# Fitting a minibinder to a hydrophobic patch with a charged rim

How does a small protein cover a greasy surface bordered by charges? This site, on an IclR family transcriptional regulator domain-containing protein from Streptomyces, mixes nonpolar side chains with arginine and lysine, which need water or a polar partner. All structures and binding outcomes here are computed, and none is measured.

The target sequence: MGSRMFRLGLGWQPLPGTLALARGPVRELSRATGATVGIFVLREGRTLTAGTVPGELDAVTPMRAGMTFPWTTAAGKILVAGAPDSLPLDPPSRAWAREAARIRETGFALDRQEVMDGVCCVAVPLRGRGGAVVAALGALVDPDRPLPSLAASVVRTGKVISAAMQRRPGS

The starting 81-residue minibinder: DDDDDDEDLIKFLRILISMIDIIEEYSRNGNEEELIEKISEAFKEAKKYISPEMFKILLSAIEEVFSDYGIDFDFVLKAIQ

The binder's first and third helices face the target. Each trial makes one or more swaps in the baseline, the best design so far.

## V65A

V65, on the binder's third helix, rests against target R156. Does trimming it to alanine damage binding? It doesn't; predicted binding improves, and V65A enters the baseline.

A65 only grazes R156, while binder D68 gains contact with target V160. The smaller side chain may let the helix settle closer.

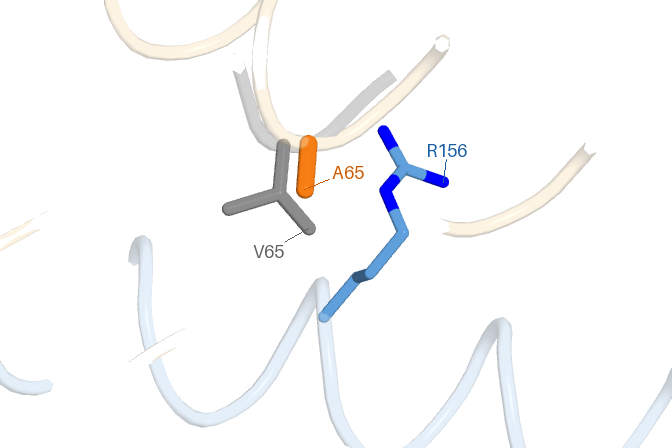
V65A beside target R156, with the old side chain in gray, the new one in orange and the target in blue. These views use one predicted model apiece and draw its polar contacts as dashes; the discussion ignores those that don't recur across predictions.

## A61I+E64R+A65G

Binder A61 and A65 lightly touch the target, while E64 forms a salt bridge with target R156. Do these swaps tighten or loosen the modelled complex? They loosen it greatly.

No reliable pose emerges. Facing one arginine with another could cause repulsion, and glycine could destabilize the helix.

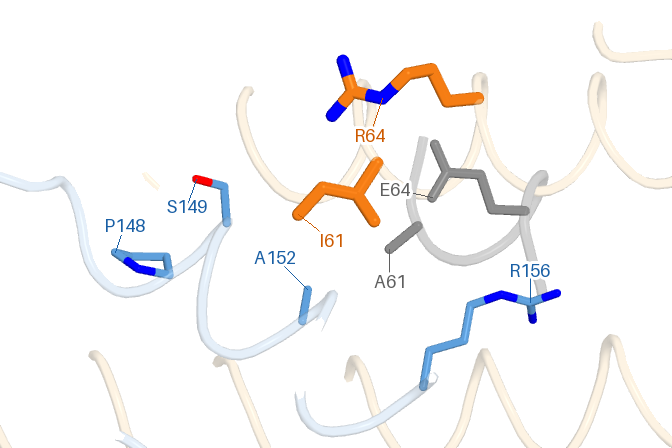
A61I and E64R near target A152 and R156.

## I10T+R14M+I17S+E64L

Binder I10 touches target R102 and F108, and I17 touches target V155. R14 and E64 form salt bridges with target E105 and R156, respectively. What's the verdict on replacing all four? Favourable: predicted binding improves, and the set joins the baseline.

T10 now meets target T106 and F108, M14 lies against target E105 and T106, S17 hydrogen-bonds to target K159, and L64 leans on target R156. Together, these contacts apparently outweigh the lost salt bridges.

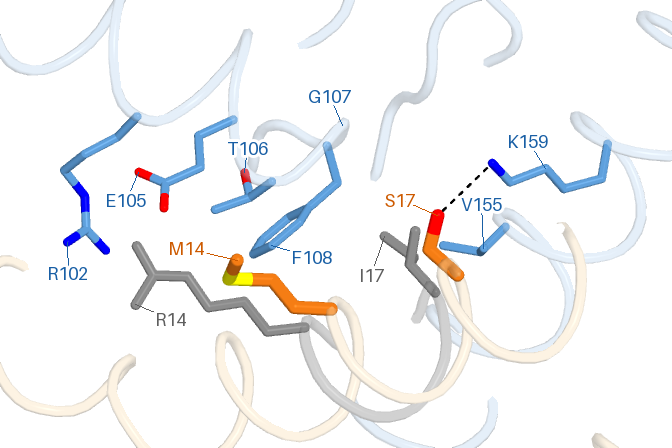
I17S and R14M with target E105, T106, V155 and K159.

## K44I

K44, on the binder's second helix, has no lasting target contact. Does isoleucine here weaken or strengthen predicted binding? It weakens it sharply.

The binder has no dependable placement, a result that the interface contacts don't explain.

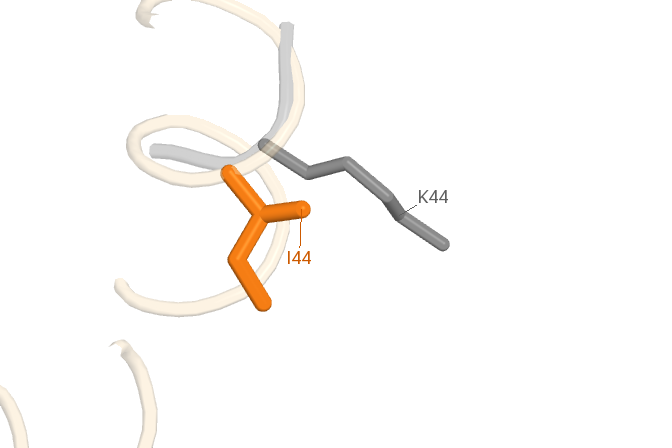
K44I laid onto the earlier pose, with no target residue close enough to draw.

## D6E+L9I+I20K+A65D

Binder D6 pairs with target R112, L9 touches target L147 and P148, I20 lies against target R156 and K159, and A65 grazes that same R156. Do these swaps improve recognition of the target? No, predicted recognition is far worse.

The pose becomes uncertain. One possible cost is placing lysine at position 20 beside positively charged target side chains.

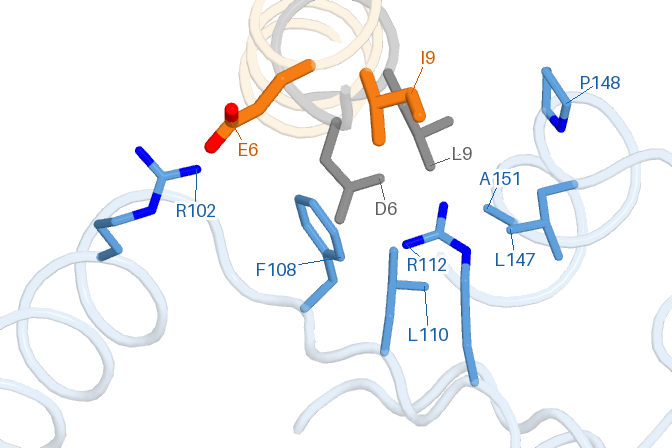
L9I and D6E laid onto the earlier pose, near target R112, L147 and P148.

## F12M+I20L+M54D+D68H

Binder F12 and M54 both touch target P148, I20 meets target R156 and K159, and D68 forms a salt bridge with that arginine. Does this set damage binding? It does; predicted binding suffers badly.

The binder shifts, and none of the new residues keeps a steady contact. Losing the salt bridge or putting a charge against proline could contribute.

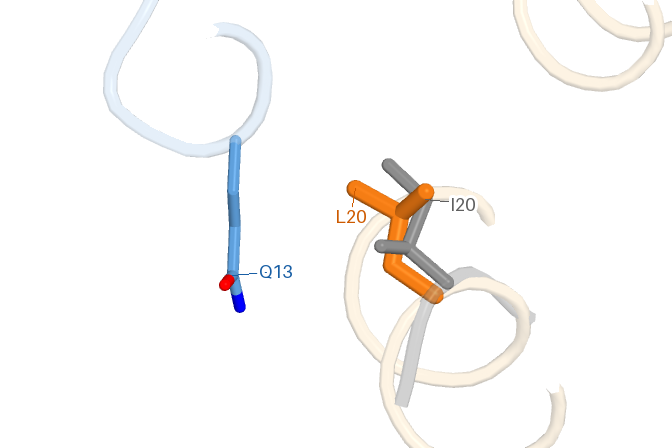
I20L near the target's Q13, with the old binder laid onto the new pose.

## L9R+F12W+L64F+Y69F

Binder L9 and F12 sit against target P148, L64 touches target R156, and Y69 brushes target K159 and A163. In the model, do these swaps tighten or loosen the complex? They loosen it substantially.

No convincing arrangement is found. A new charge and larger rings may be too much for this surface to accommodate.

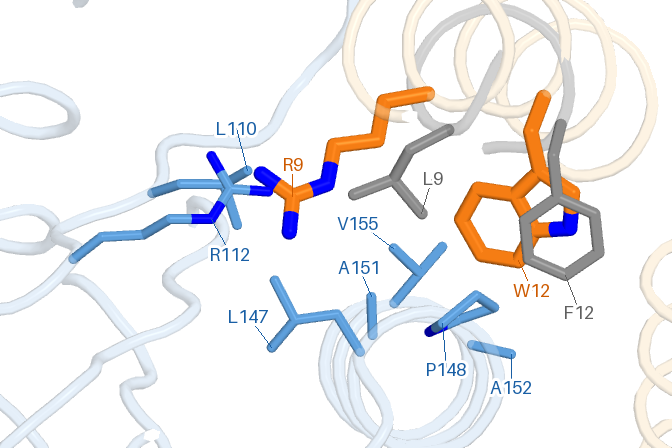
L9R and F12W laid onto the earlier pose, near target R112, P148 and A152.

## L13Q

L13, on the binder's first helix, nestles against target F108 and A151. What's the verdict on glutamine? Unfavourable, with much weaker predicted binding.

This swap alone leaves the pose unresolved. Glutamine is close to leucine in size, but its amide probably finds no hydrogen-bond partner on this nonpolar patch to repay the loss of water.

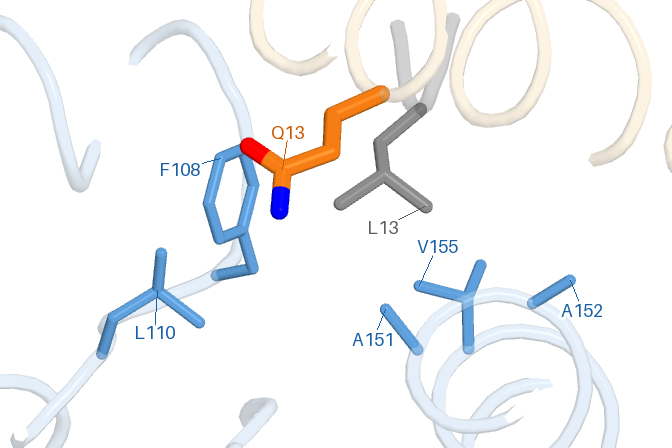
L13Q laid onto the earlier pose, near target F108, A151 and V155.

## D2S+L13N+D21E

Binder D2 skims target R112, L13 covers target F108 and A151, and D21 pairs with target K159. Does this trio weaken or strengthen predicted binding? It weakens it severely.

Again there is no trustworthy pose. Another amide at position 13 is a likely cause, given L13Q, though the other swaps may contribute.

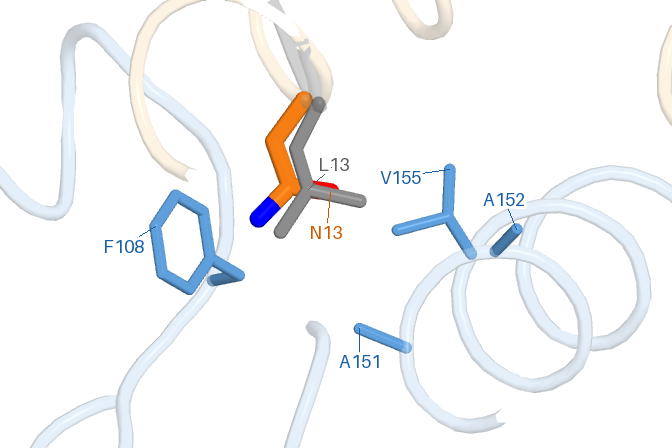
L13N laid onto the earlier pose, near target F108 and A151.

## F12Y+I20L+A61L+A65G

Binder F12 touches target P148 and A152, and I20 rests on target K159 and R156, an arginine that A61 and A65 only brush. Does this combination improve recognition? No, predicted recognition falls steeply.

With no settled pose, the cause is unclear. Every set containing I20L or A65G has fared poorly, but neither swap has been isolated.

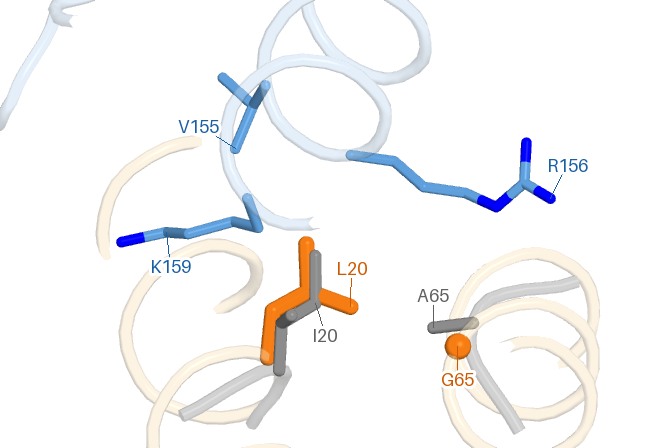
I20L and A65G with target V155, R156 and K159.

## L13P+I20M+L64I+A65Y

Binder L13 occupies the nonpolar patch, while I20, L64 and A65 cluster around target R156. Do these replacements damage binding? They do; predicted binding suffers heavily.

The variant cannot be placed reliably. Proline lacks the backbone hydrogen that a helix needs, so it may distort the first helix as well as removing leucine's packing.

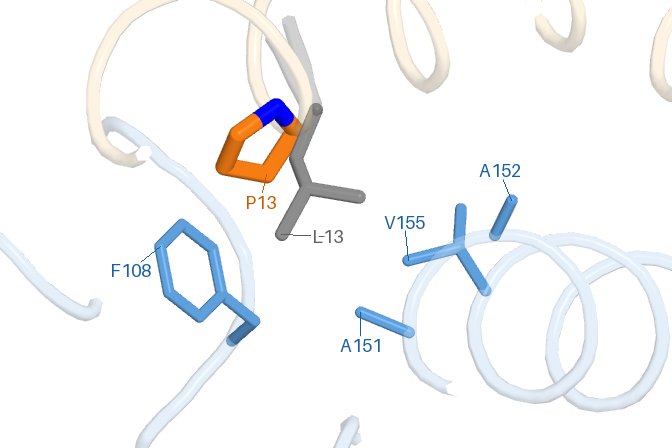
L13P laid onto the earlier pose, near target F108 and A151.

## A61E

Binder A61 makes only glancing contact with target A152 and R156. Does glutamate tighten or loosen the modelled complex? Neither; it is about the same, and the baseline keeps alanine.

E61 packs against target A152 and S153, hydrogen-bonds to that serine and forms a salt bridge with target R156. The cost of stripping water from the carboxylate may cancel these gains.

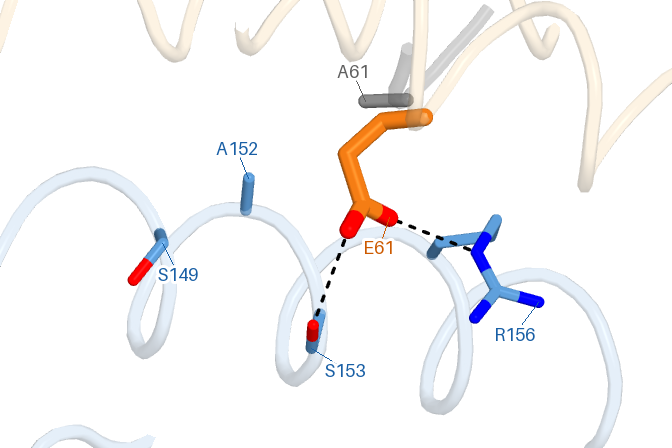
A61E with target A152, S153 and R156.

## D2H+D6E+I20V

Binder D2 brushes target R112, D6 forms a salt bridge with it, and I20 spans target R156 and K159. What's the verdict on these swaps? Unfavourable, with far weaker predicted binding.

H2 still brushes R112, but E6 loses the salt bridge and touches target L110, while V20 retains only K159. Even conservative swaps change a side chain's reach, and either loss could matter.

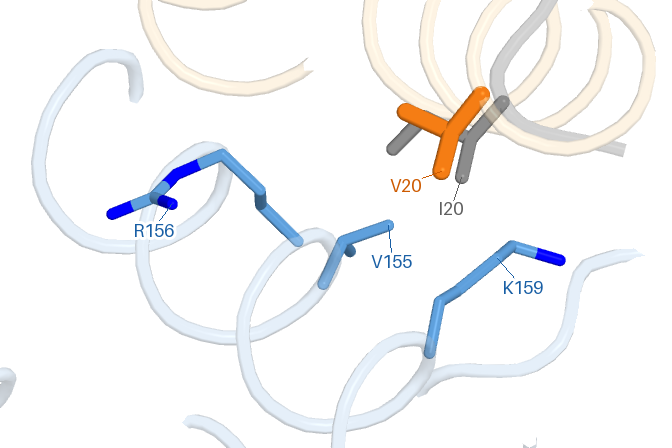
I20V with target V155, R156 and K159.

## D6V+D21Y+E24L

Binder D6 and D21 pair with target R112 and K159, respectively, and E24 skims target A163 and Q166. Does replacing these acids weaken or strengthen predicted binding? It weakens it greatly.

No clear pose remains, plausibly because the target's positive rim loses its partners on the first helix.

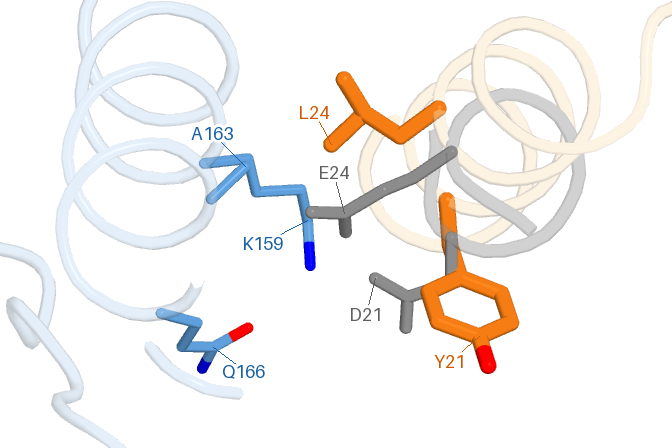
E24L and D21Y with target K159, A163 and Q166.

## E7K

E7, on the binder's first helix, makes no persistent target contact. Does reversing its charge improve recognition? No; predicted recognition is essentially unaffected, and the baseline stands.

K7 doesn't engage the target either, which probably explains the tolerance.

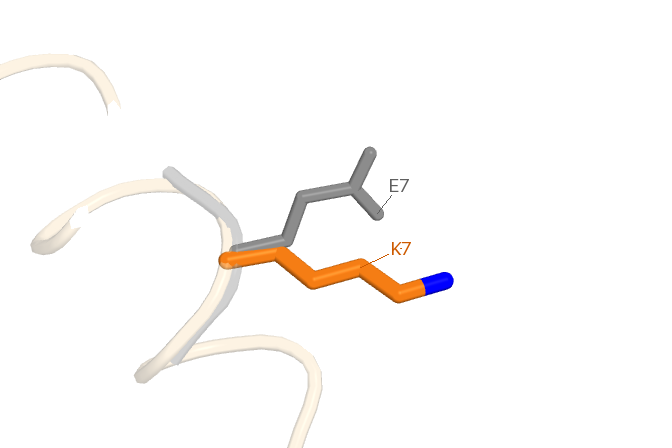
E7K, with no target residue close enough to draw.

## E7K+F12M+A61E

Binder E7 stays clear of the target, F12 touches target P148 and A152, and A61 grazes target A152 and R156. Does changing them together damage binding? It doesn't; predicted binding improves, and all three swaps enter the baseline.

K7 remains free, M12 keeps only A152, and E61 again bonds with target S153 and R156. Binder L13 gains contact with target A152, while binder I57 loses target S149. Flexible methionine may let its neighbours fit better. E7K and A61E are each neutral alone, so the gain could come from F12M or from the combination.

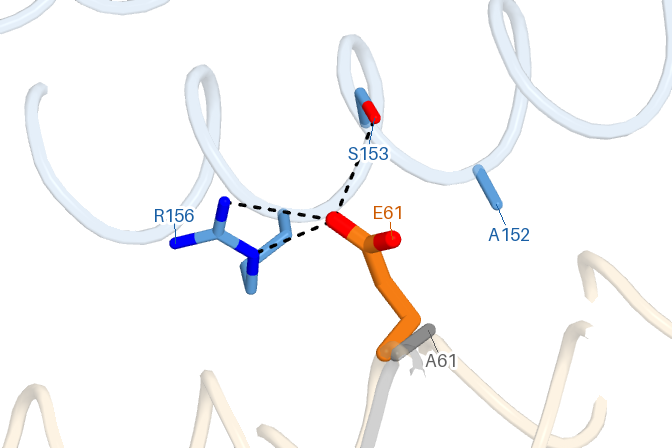
A61E beside target A152, S153 and R156.

## D6V+L9N+T10Q+M54W

Binder D6 pairs with target R112, L9 and M54 touch target P148, and T10 meets target T106 and F108. Do these swaps tighten or loosen the computed complex? They loosen it a great deal.

N9 and W54 still reach P148, but V6 has no salt bridge and Q10 keeps only F108. Binder M12 loses target A152, I57 trades target P148 for S149, and E61 stops packing against target R156. The disturbance seems to spread across both helices.

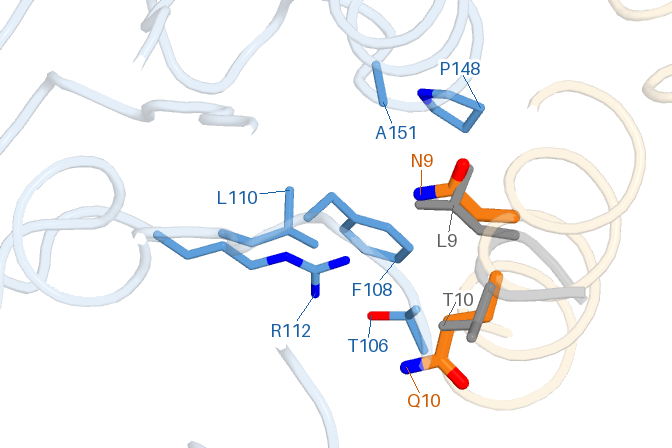
T10Q and L9N with target T106, F108 and P148.

## The resulting design

The best design carries E7K+I10T+F12M+R14M+I17S+A61E+E64L+V65A and is predicted to bind far better than the start, with a confidently modelled interface.

Its sequence: DDDDDDKDLTKMLMILSSMIDIIEEYSRNGNEEELIEKISEAFKEAKKYISPEMFKILLSEIELAFSDYGIDFDFVLKAIQ

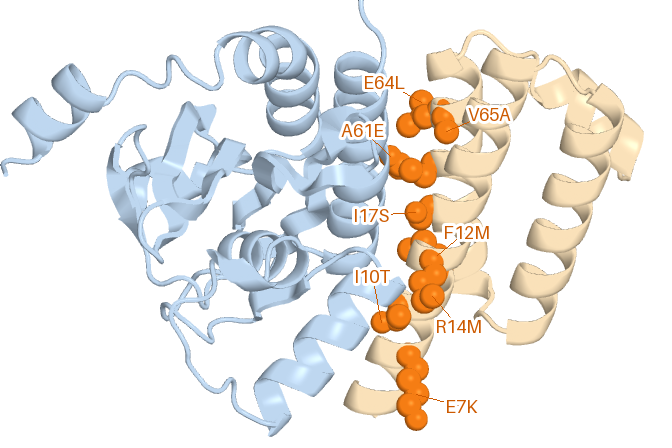
The final complex, with the target in pale blue, the binder in pale orange and side chains changed from the start as orange spheres.

## What this target wants from a binder

The predictions favor a nonpolar centre. Binder L13, against target F108, A151 and A152, has the clearest support. Around it, binder M12 and L16 cover target A152, binder L9, M54 and I57 gather at target P148, and binder I20 lies along target R156 and K159.

At the rim, they favor acids facing the target's positive charges: binder D6 for target R112, D21 for target K159, and E61 and D68 for target R156. Alanine suits binder position 65 better than valine. Salt bridges are no guarantee of a predicted gain, however: A61E alone changes little, and binder T10, M14, S17 and L64 succeed as a group while giving some up.

The predictions argue against a polar residue at binder position 13 and against isoleucine at 44, even though that position has no steady target contact. Replacing binder D6, L9, I20 or D21, or putting glycine at 65, also looks risky, although that evidence comes only from combined swaps.